The target is a ribbon-helix-helix protein of the CopG family, from the Terrabacteria group.

Target sequence: MDRKSQAPVSTRYPSDTLKRLDRRARTEGHSRSMLIQRYVAEGIEMDEHPGIVFRSGPAGRRPGLVSGADVWEVVAVHRSFDDIERTADWLDQSASAIEAALRYYEAHRAEIDEWIQRNEEAAEAAERVARAQQAAS

Starting minibinder: RRRRRLRENTELFLRIIRVLASSGESPEDAFYIFKLLFYRFFPDVFDNRREKRSRFQRFLEQFIEALRNNGFGDFPRRFLR

Predicted complex (target, then binder):
Amino acid sequence: MDRKSQAPVSTRYPSDTLKRLDRRARTEGHSRSMLIQRYVAEGIEMDEHPGIVFRSGPAGRRPGLVSGADVWEVVAVHRSFDDIERTADWLDQSASAIEAALRYYEAHRAEIDEWIQRNEEAAEAAERVARAQQAAS
Amino acid sequence: RRRRRLRENTELFLRIIRVLASSGESPEDAFYIFKLLFYRFFPDVFDNRREKRSRFQRFLEQFIEALRNNGFGDFPRRFLR
């Protein structure tokens, strides 16, 4: 546990900004503090990784391309092809978009590997049920 | 032998996407898993883009129907673009 970064930082915001933060925190079920930390971190990431955005979905907050493909999806497909152009063609993305996702992955391996693992486990669970149904027929 | 394996893979794949449609996953997450599974089951389509799109479209229609049968009738509109 790194305790050096836990010293508080006080910042003043326009009242409208705080109102919008509180409304979004209530809607998403998060604290104001958590949203501030998320938005600051994501703002830095988007400045360092042009073409990467962050989206919320039922499975959580995740990085993706503006065009709609998630970073974990790009990485998973690229692992199979080991070819940027084939990956781009499969996902209907530009090669530069694929490269941006792969650069994000290089900086965030553990995060993206966890996303890939979750989806692979869900796929394997569905396959096990399907195989059991097929055997019973 | 290749035709029998393709038929067996197709039957299993169709069962998996139906299980996936009923699994409690959101339709968006289920669609991403559908795409991952498609390329695992049919890797030979990478060398023929037209066959890939035709086979993908056929299975996508089956997946959308499975979602509809599980109460997600409004979801497929954004995948038709």

All structures and binding outcomes here are predictions, with no experimental measurements behind them.

## Variant 1

If V19H+L37R+F46W were made, would predicted binding suffer? Yes, severely. In the starting binder, Val19 packs against target Ala126, Val129 and Ala130, Leu37 against Ala123, and Phe46 against Phe81 and Trp90. Polar replacements may suit the first two patches poorly, but no reliable complex emerges to check this.

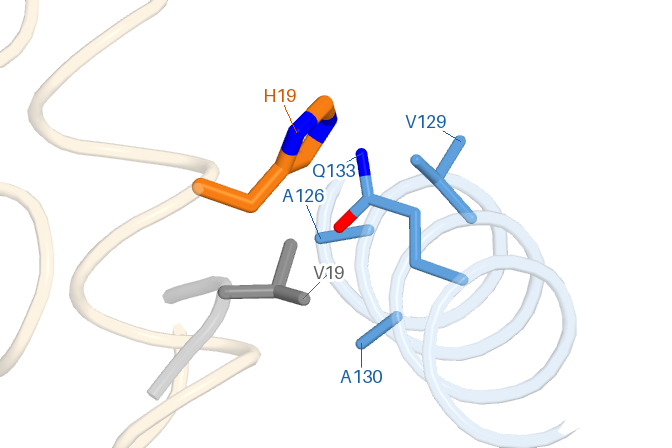
V19H is shown with the old side chain gray, the new one orange, and target Ala126, Val129 and Ala130 blue. The close-ups each come from a single predicted structure, whose polar contacts are dashed; only those that persist from model to model count as bonds in the text.

## Variant 2

With F46V, is the binder predicted to become less sticky? No, about equally sticky. Valine keeps phenylalanine's contacts with target Phe81 and Trp90, so the ring seems dispensable. The starting design remains the parent sequence.

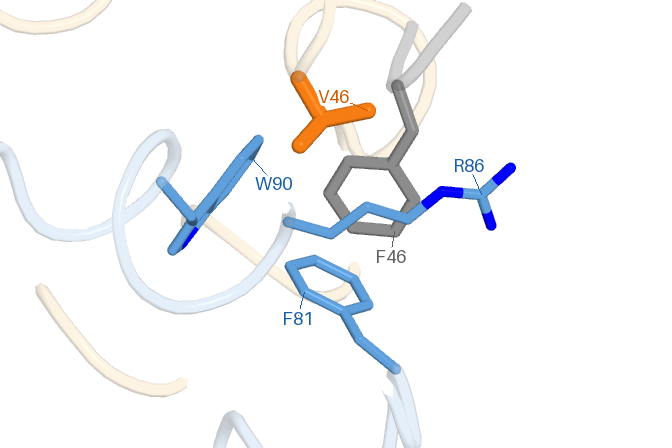
F46V is shown beside target Phe81, Arg86 and Trp90.

## Variant 3

Is L36Y predicted to give a stronger binder? Yes, and it becomes the parent sequence. Leucine contacts only target Glu120, whereas tyrosine hydrogen-bonds to it and also reaches Trp72, Ala76 and Ala123. A large ring with a polar tip probably suits this mixed surface.

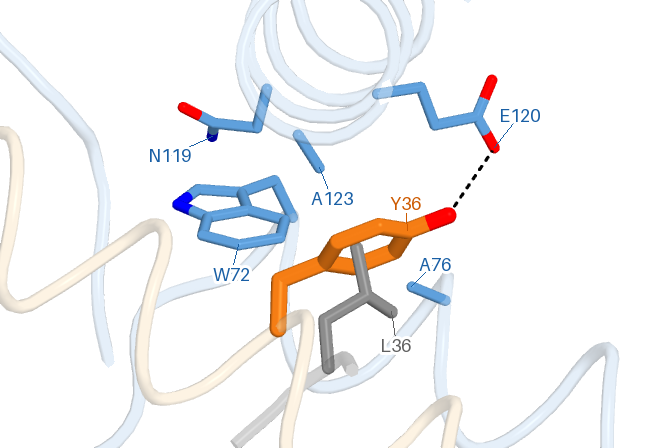
L36Y is shown among target Trp72, Ala76, Glu120 and Ala123.

## Variant 4

Would I16V+Y32L+P43G+R50E hurt predicted binding? No, it improves greatly, and all four mutations carry forward. Binder Val16 retains isoleucine's contacts, Leu32 still meets target Arg62 without tyrosine's hydrogen bond, Gly43 only grazes target Phe81, and position 50 stays off the interface. Binder Phe41 gains contact with target Glu127, but these changes do not readily explain so large a gain.

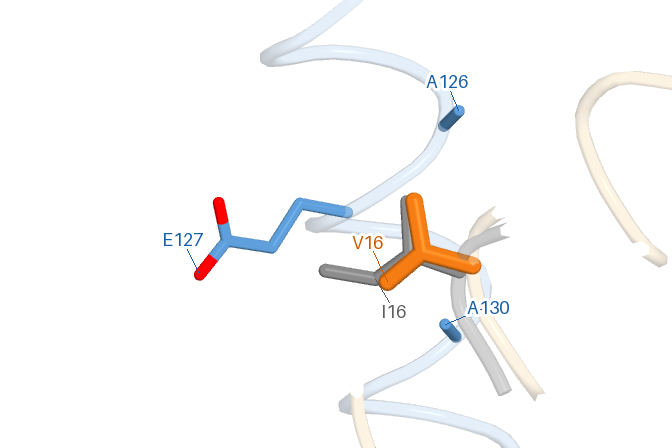
I16V is shown beside target Ala126, Glu127 and Ala130.

## Variant 5

Does L32F+F38L+F42M+D44Y make the modelled binder less sticky? Yes, far less. In the parent sequence, Leu32 rests against target Arg62 and Phe38 against target Trp90, while Phe42 and Asp44 make only marginal contact. The variant cannot be placed confidently, leaving the cause unresolved.

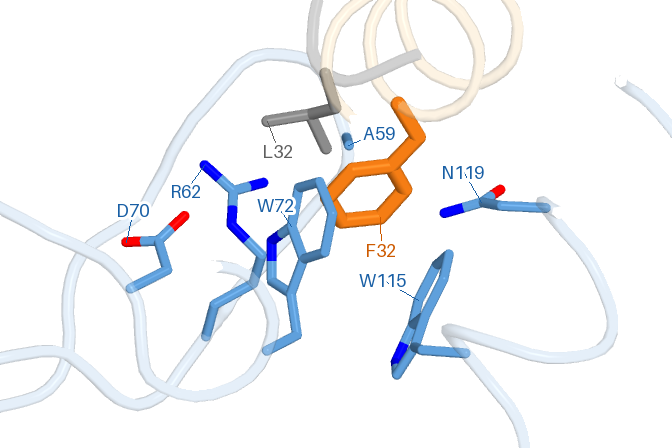
L32F is shown near target Arg62, Trp72 and Asn119.

## Variant 6

Is E28W+D29A+K52F expected to bind more strongly? No, much more weakly. Binder Trp28 still touches target Pro58, but Ala29 loses aspartate's salt bridge to target Arg118, and Phe52 loses lysine's to target Asp92. Hydrophobic side chains seem poor substitutes for these charge pairs.

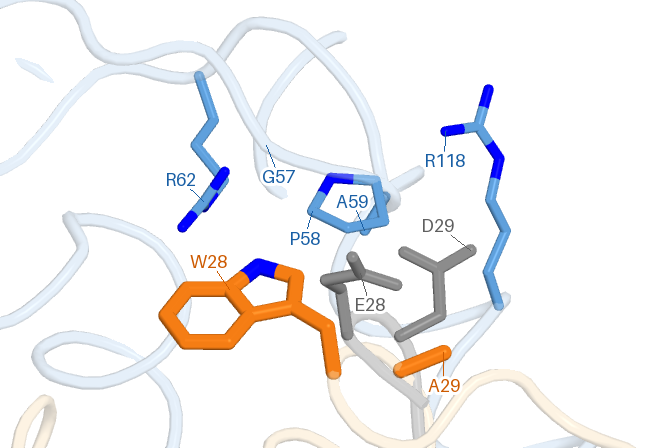
E28W+D29A is shown with target Pro58, Arg62 and Arg118.

## Variant 7

If R15K+R49Q+K52L were made, would computed binding suffer? Yes, it would. Binder Lys15 only skims target Ala130 and Gln134, where arginine packs. Binder Gln49 and Leu52 find new contacts but forfeit salt bridges to the target's Asp89/Asp92 patch, which probably prefers positive partners.

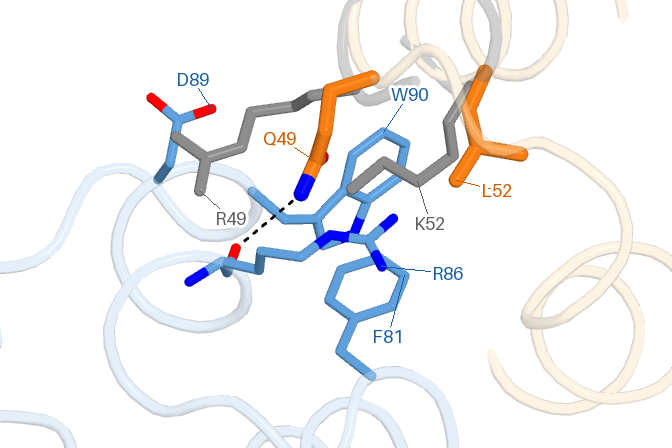
R49Q+K52L is shown near target Arg86, Asp89 and Trp90, with the old binder overlaid on the new pose.

## Variant 8

With K52R, does predicted stickiness drop? No, it holds about steady, and the parent sequence stays. Arginine still lies against target Trp90 and pairs with Asp89 in place of Asp92, suggesting that either positive side chain serves.

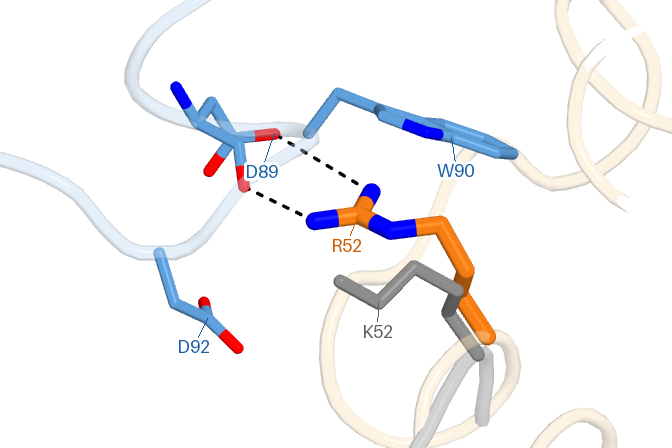
K52R is shown beside target Asp89, Trp90 and Asp92.

## Variant 9

Is F38K a stronger binder in the prediction? No, a weaker one. Phenylalanine packs against target Trp90, which lysine hardly reaches. Losing that aromatic contact is the likely cost, even though binder Phe56 now meets the same tryptophan.

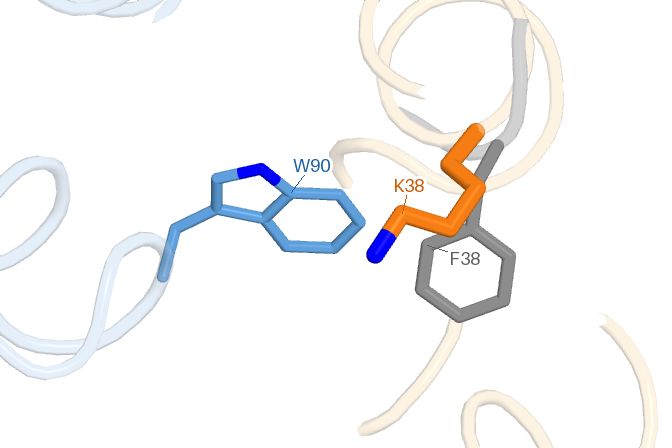
F38K is shown next to target Trp90.

## Variant 10

Would I33A+Y39L+K52R harm modelled binding? No, it improves, giving a new parent sequence. Binder Ala33 trades isoleucine's packing for a backbone hydrogen bond to target Asn119. Binder Leu39 loses tyrosine's hydrogen bond to target Ser80 but adds Ala76 to a largely hydrophobic set of partners. Since K52R alone changes little, the other mutations probably matter more.

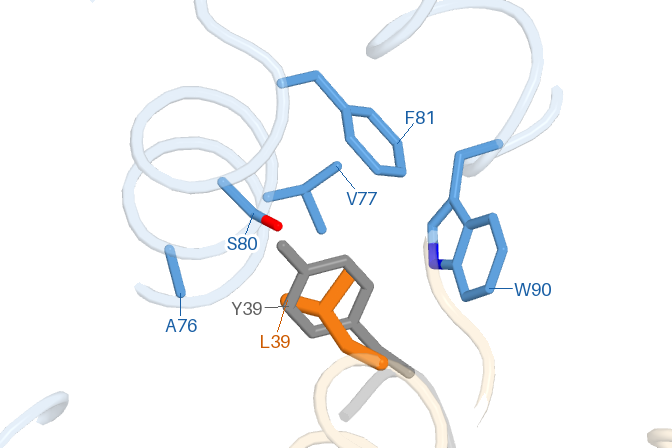
Y39L is shown among target Ala76, Val77, Ser80, Phe81 and Trp90.

## Variant 11

Is A33G predicted to make the binder less sticky? Yes, less sticky. The backbone bond to target Asn119 survives, but binder Glu28 loses its bond to target Ala59, and binder Asp29 its bridge to target Arg118. Glycine's flexibility may unsettle the binder's second helix, which carries all three positions.

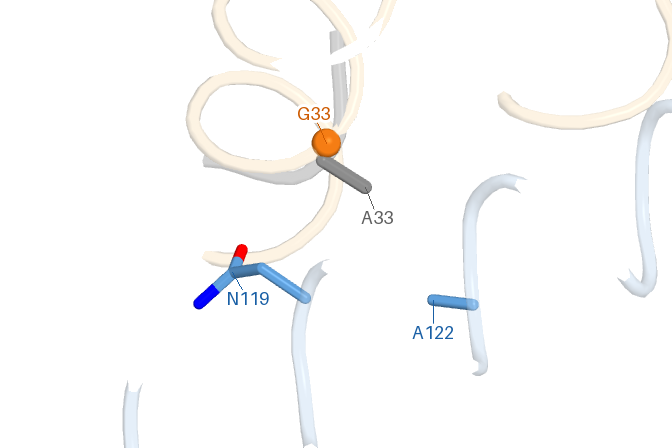
A33G is shown beside target Asn119 and Ala122.

## Variant 12

Does L32S strengthen predicted binding? No, it stays about the same, and leucine is retained. Serine exchanges packing against target Arg62 and Trp72 for a hydrogen bond to Asn119, apparently an even trade.

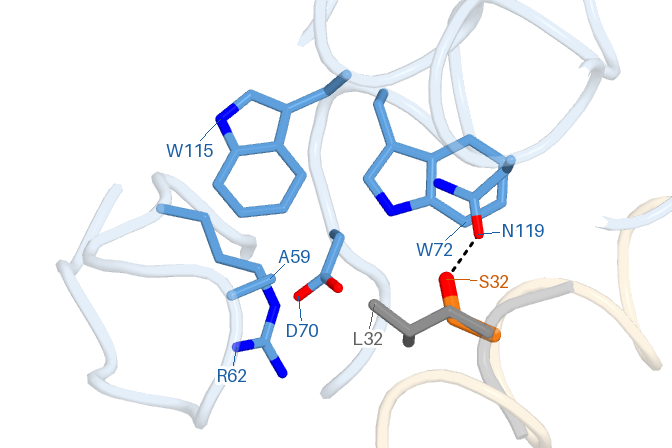
L32S is shown near target Arg62, Trp72 and Asn119.

## Variant 13

If E28D+Y36F+L37M were made, would predicted binding suffer? Yes, badly. The binder's shorter Asp28 loses the salt bridge to target Arg62, and Phe36, lacking a hydroxyl, loses the hydrogen bond to target Glu120. Both losses plausibly contribute, although binder Met37 adds contact with target Glu127.

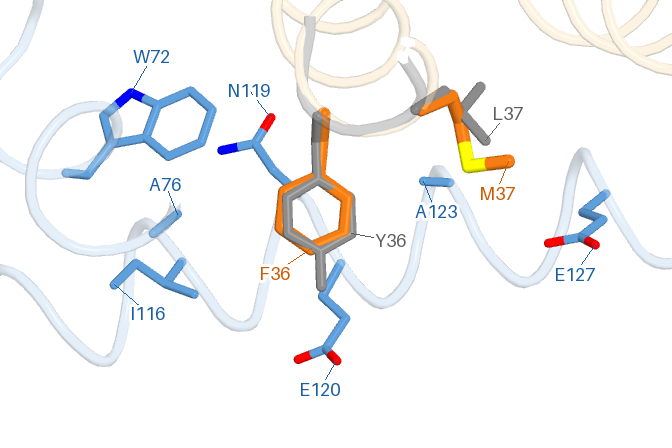
Y36F+L37M is shown with target Trp72, Glu120, Ala123 and Glu127.

## Variant 14

With E28D+F41L+E61R+R81S, is the binder expected to be less sticky? Yes, it is. Binder Asp28 again misses target Arg62, and Leu41 gives up phenylalanine's contact with target Glu127. Binder Arg61 and Ser81 make no lasting contact, so reduced reach at 28 and 41 is the likelier cause.

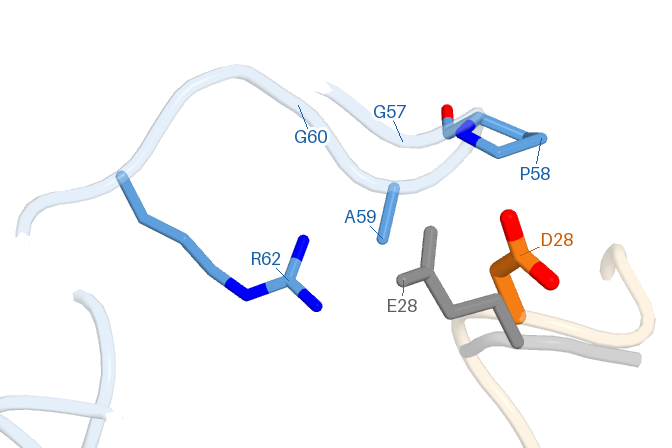
E28D is shown beside target Pro58, Ala59 and Arg62.

## Variant 15

Is L37A+F46V+R81K computed to be a stronger binder? Yes, and it becomes the parent sequence. Binder Ala37 and Val46 only brush target Ala123 and Trp90, respectively. Binder Lys81 avoids arginine's close approach to target Arg55, while Arg15 gains a hydrogen bond to target Ser137. Reduced repulsion may help, but no single mutation can be credited.

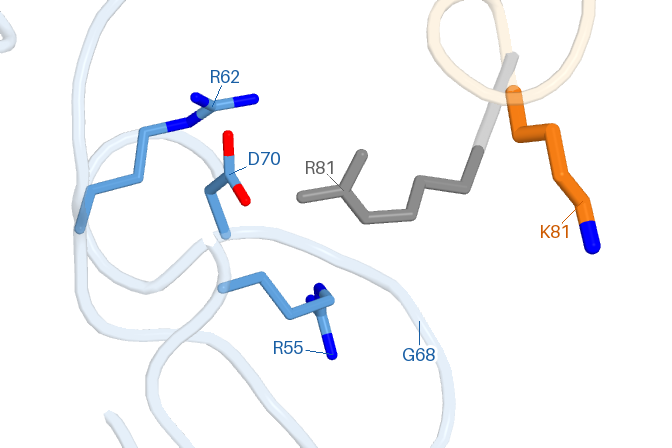
R81K is shown with target Arg55, Arg62 and Asp70.

## Variant 16

Would E28Q+F38I+F75W damage predicted binding? Yes, greatly, and no dependable bound structure results. In the parent sequence, Glu28 pairs with target Arg62, Phe38 meets target Trp90, and Phe75 meets target Pro58. Removing the charge at 28 and the ring at 38 may both hurt.

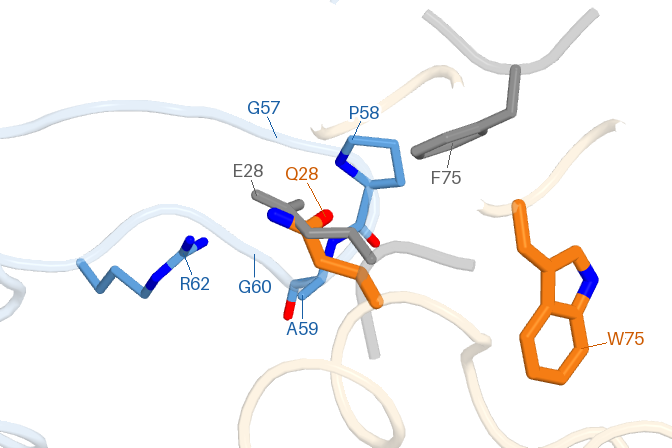
E28Q+F75W is shown near target Pro58 and Arg62, with the variant overlaid on the earlier pose.

## Variant 17

Does V16A+F42L+R52K+F75V leave the modelled binder less sticky? Yes, far less. Binder Val16 lies against target Ala126 and Glu127, and Phe75 against target Pro58, so shrinking them may remove useful packing. Binder Phe42 is peripheral, and lysine at 52 is tolerated earlier. Without a trustworthy complex, the explanation remains tentative.

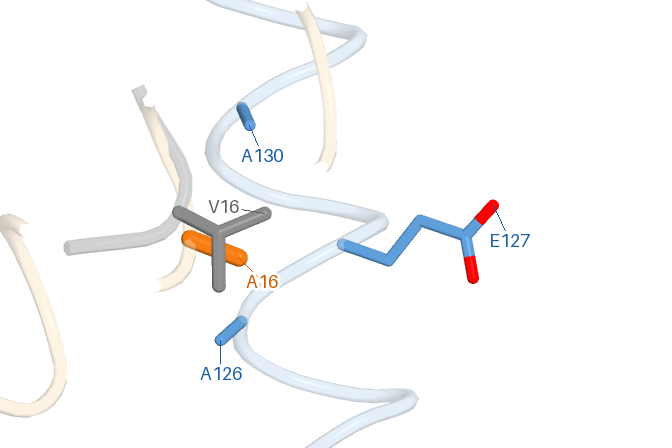
V16A is shown beside target Ala126, Glu127 and Ala130.

## What the predictions favor

Variant 15 is the best overall, predicted to bind far better than the start. It carries I16V+Y32L+I33A+L36Y+L37A+Y39L+P43G+F46V+R50E+K52R+R81K.

Final sequence: RRRRRLRENTELFLRVIRVLASSGESPEDAFLAFKYAFLRFFGDVVDNREERRSRFQRFLEQFIEALRNNGFGDFPRRFLK

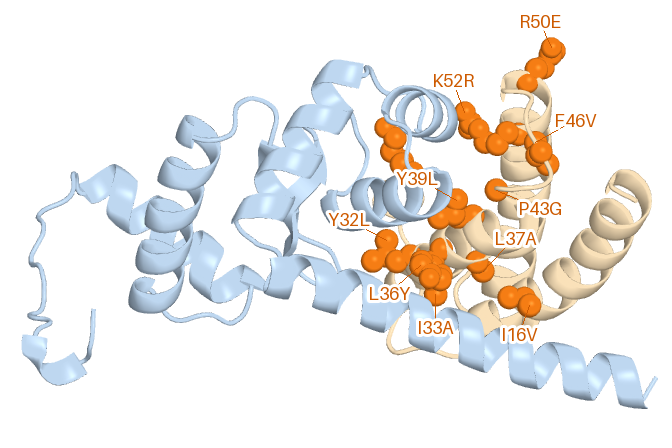
The final complex shows the target pale blue, the binder pale orange and the mutated side chains as orange spheres.

The predictions favor an interface centered on the binder's second helix. Tyr36 spans target Trp72 and Glu120, Phe38 meets target Trp90, and Leu39 fits the patch around target Val77 and Phe81. Single mutations support the choices at 36 and 38. Alanine suffices at 33 and 37, while 32 accepts leucine or serine.

Evidence from combined mutations also favors complementary charges: binder Glu28 and Asp29 facing target Arg62 and Arg118, and positive side chains at 49 and 52 facing target Asp89 and Asp92. Hydrophobic residues at binder 16 and 19 appear to suit the target helix around Ala126.

The predictions discourage glycine at 33 and lysine at 38. Less certainly, they also discourage shortening Glu28, removing the hydroxyl of Tyr36, or neutralizing the binder's salt-bridging residues.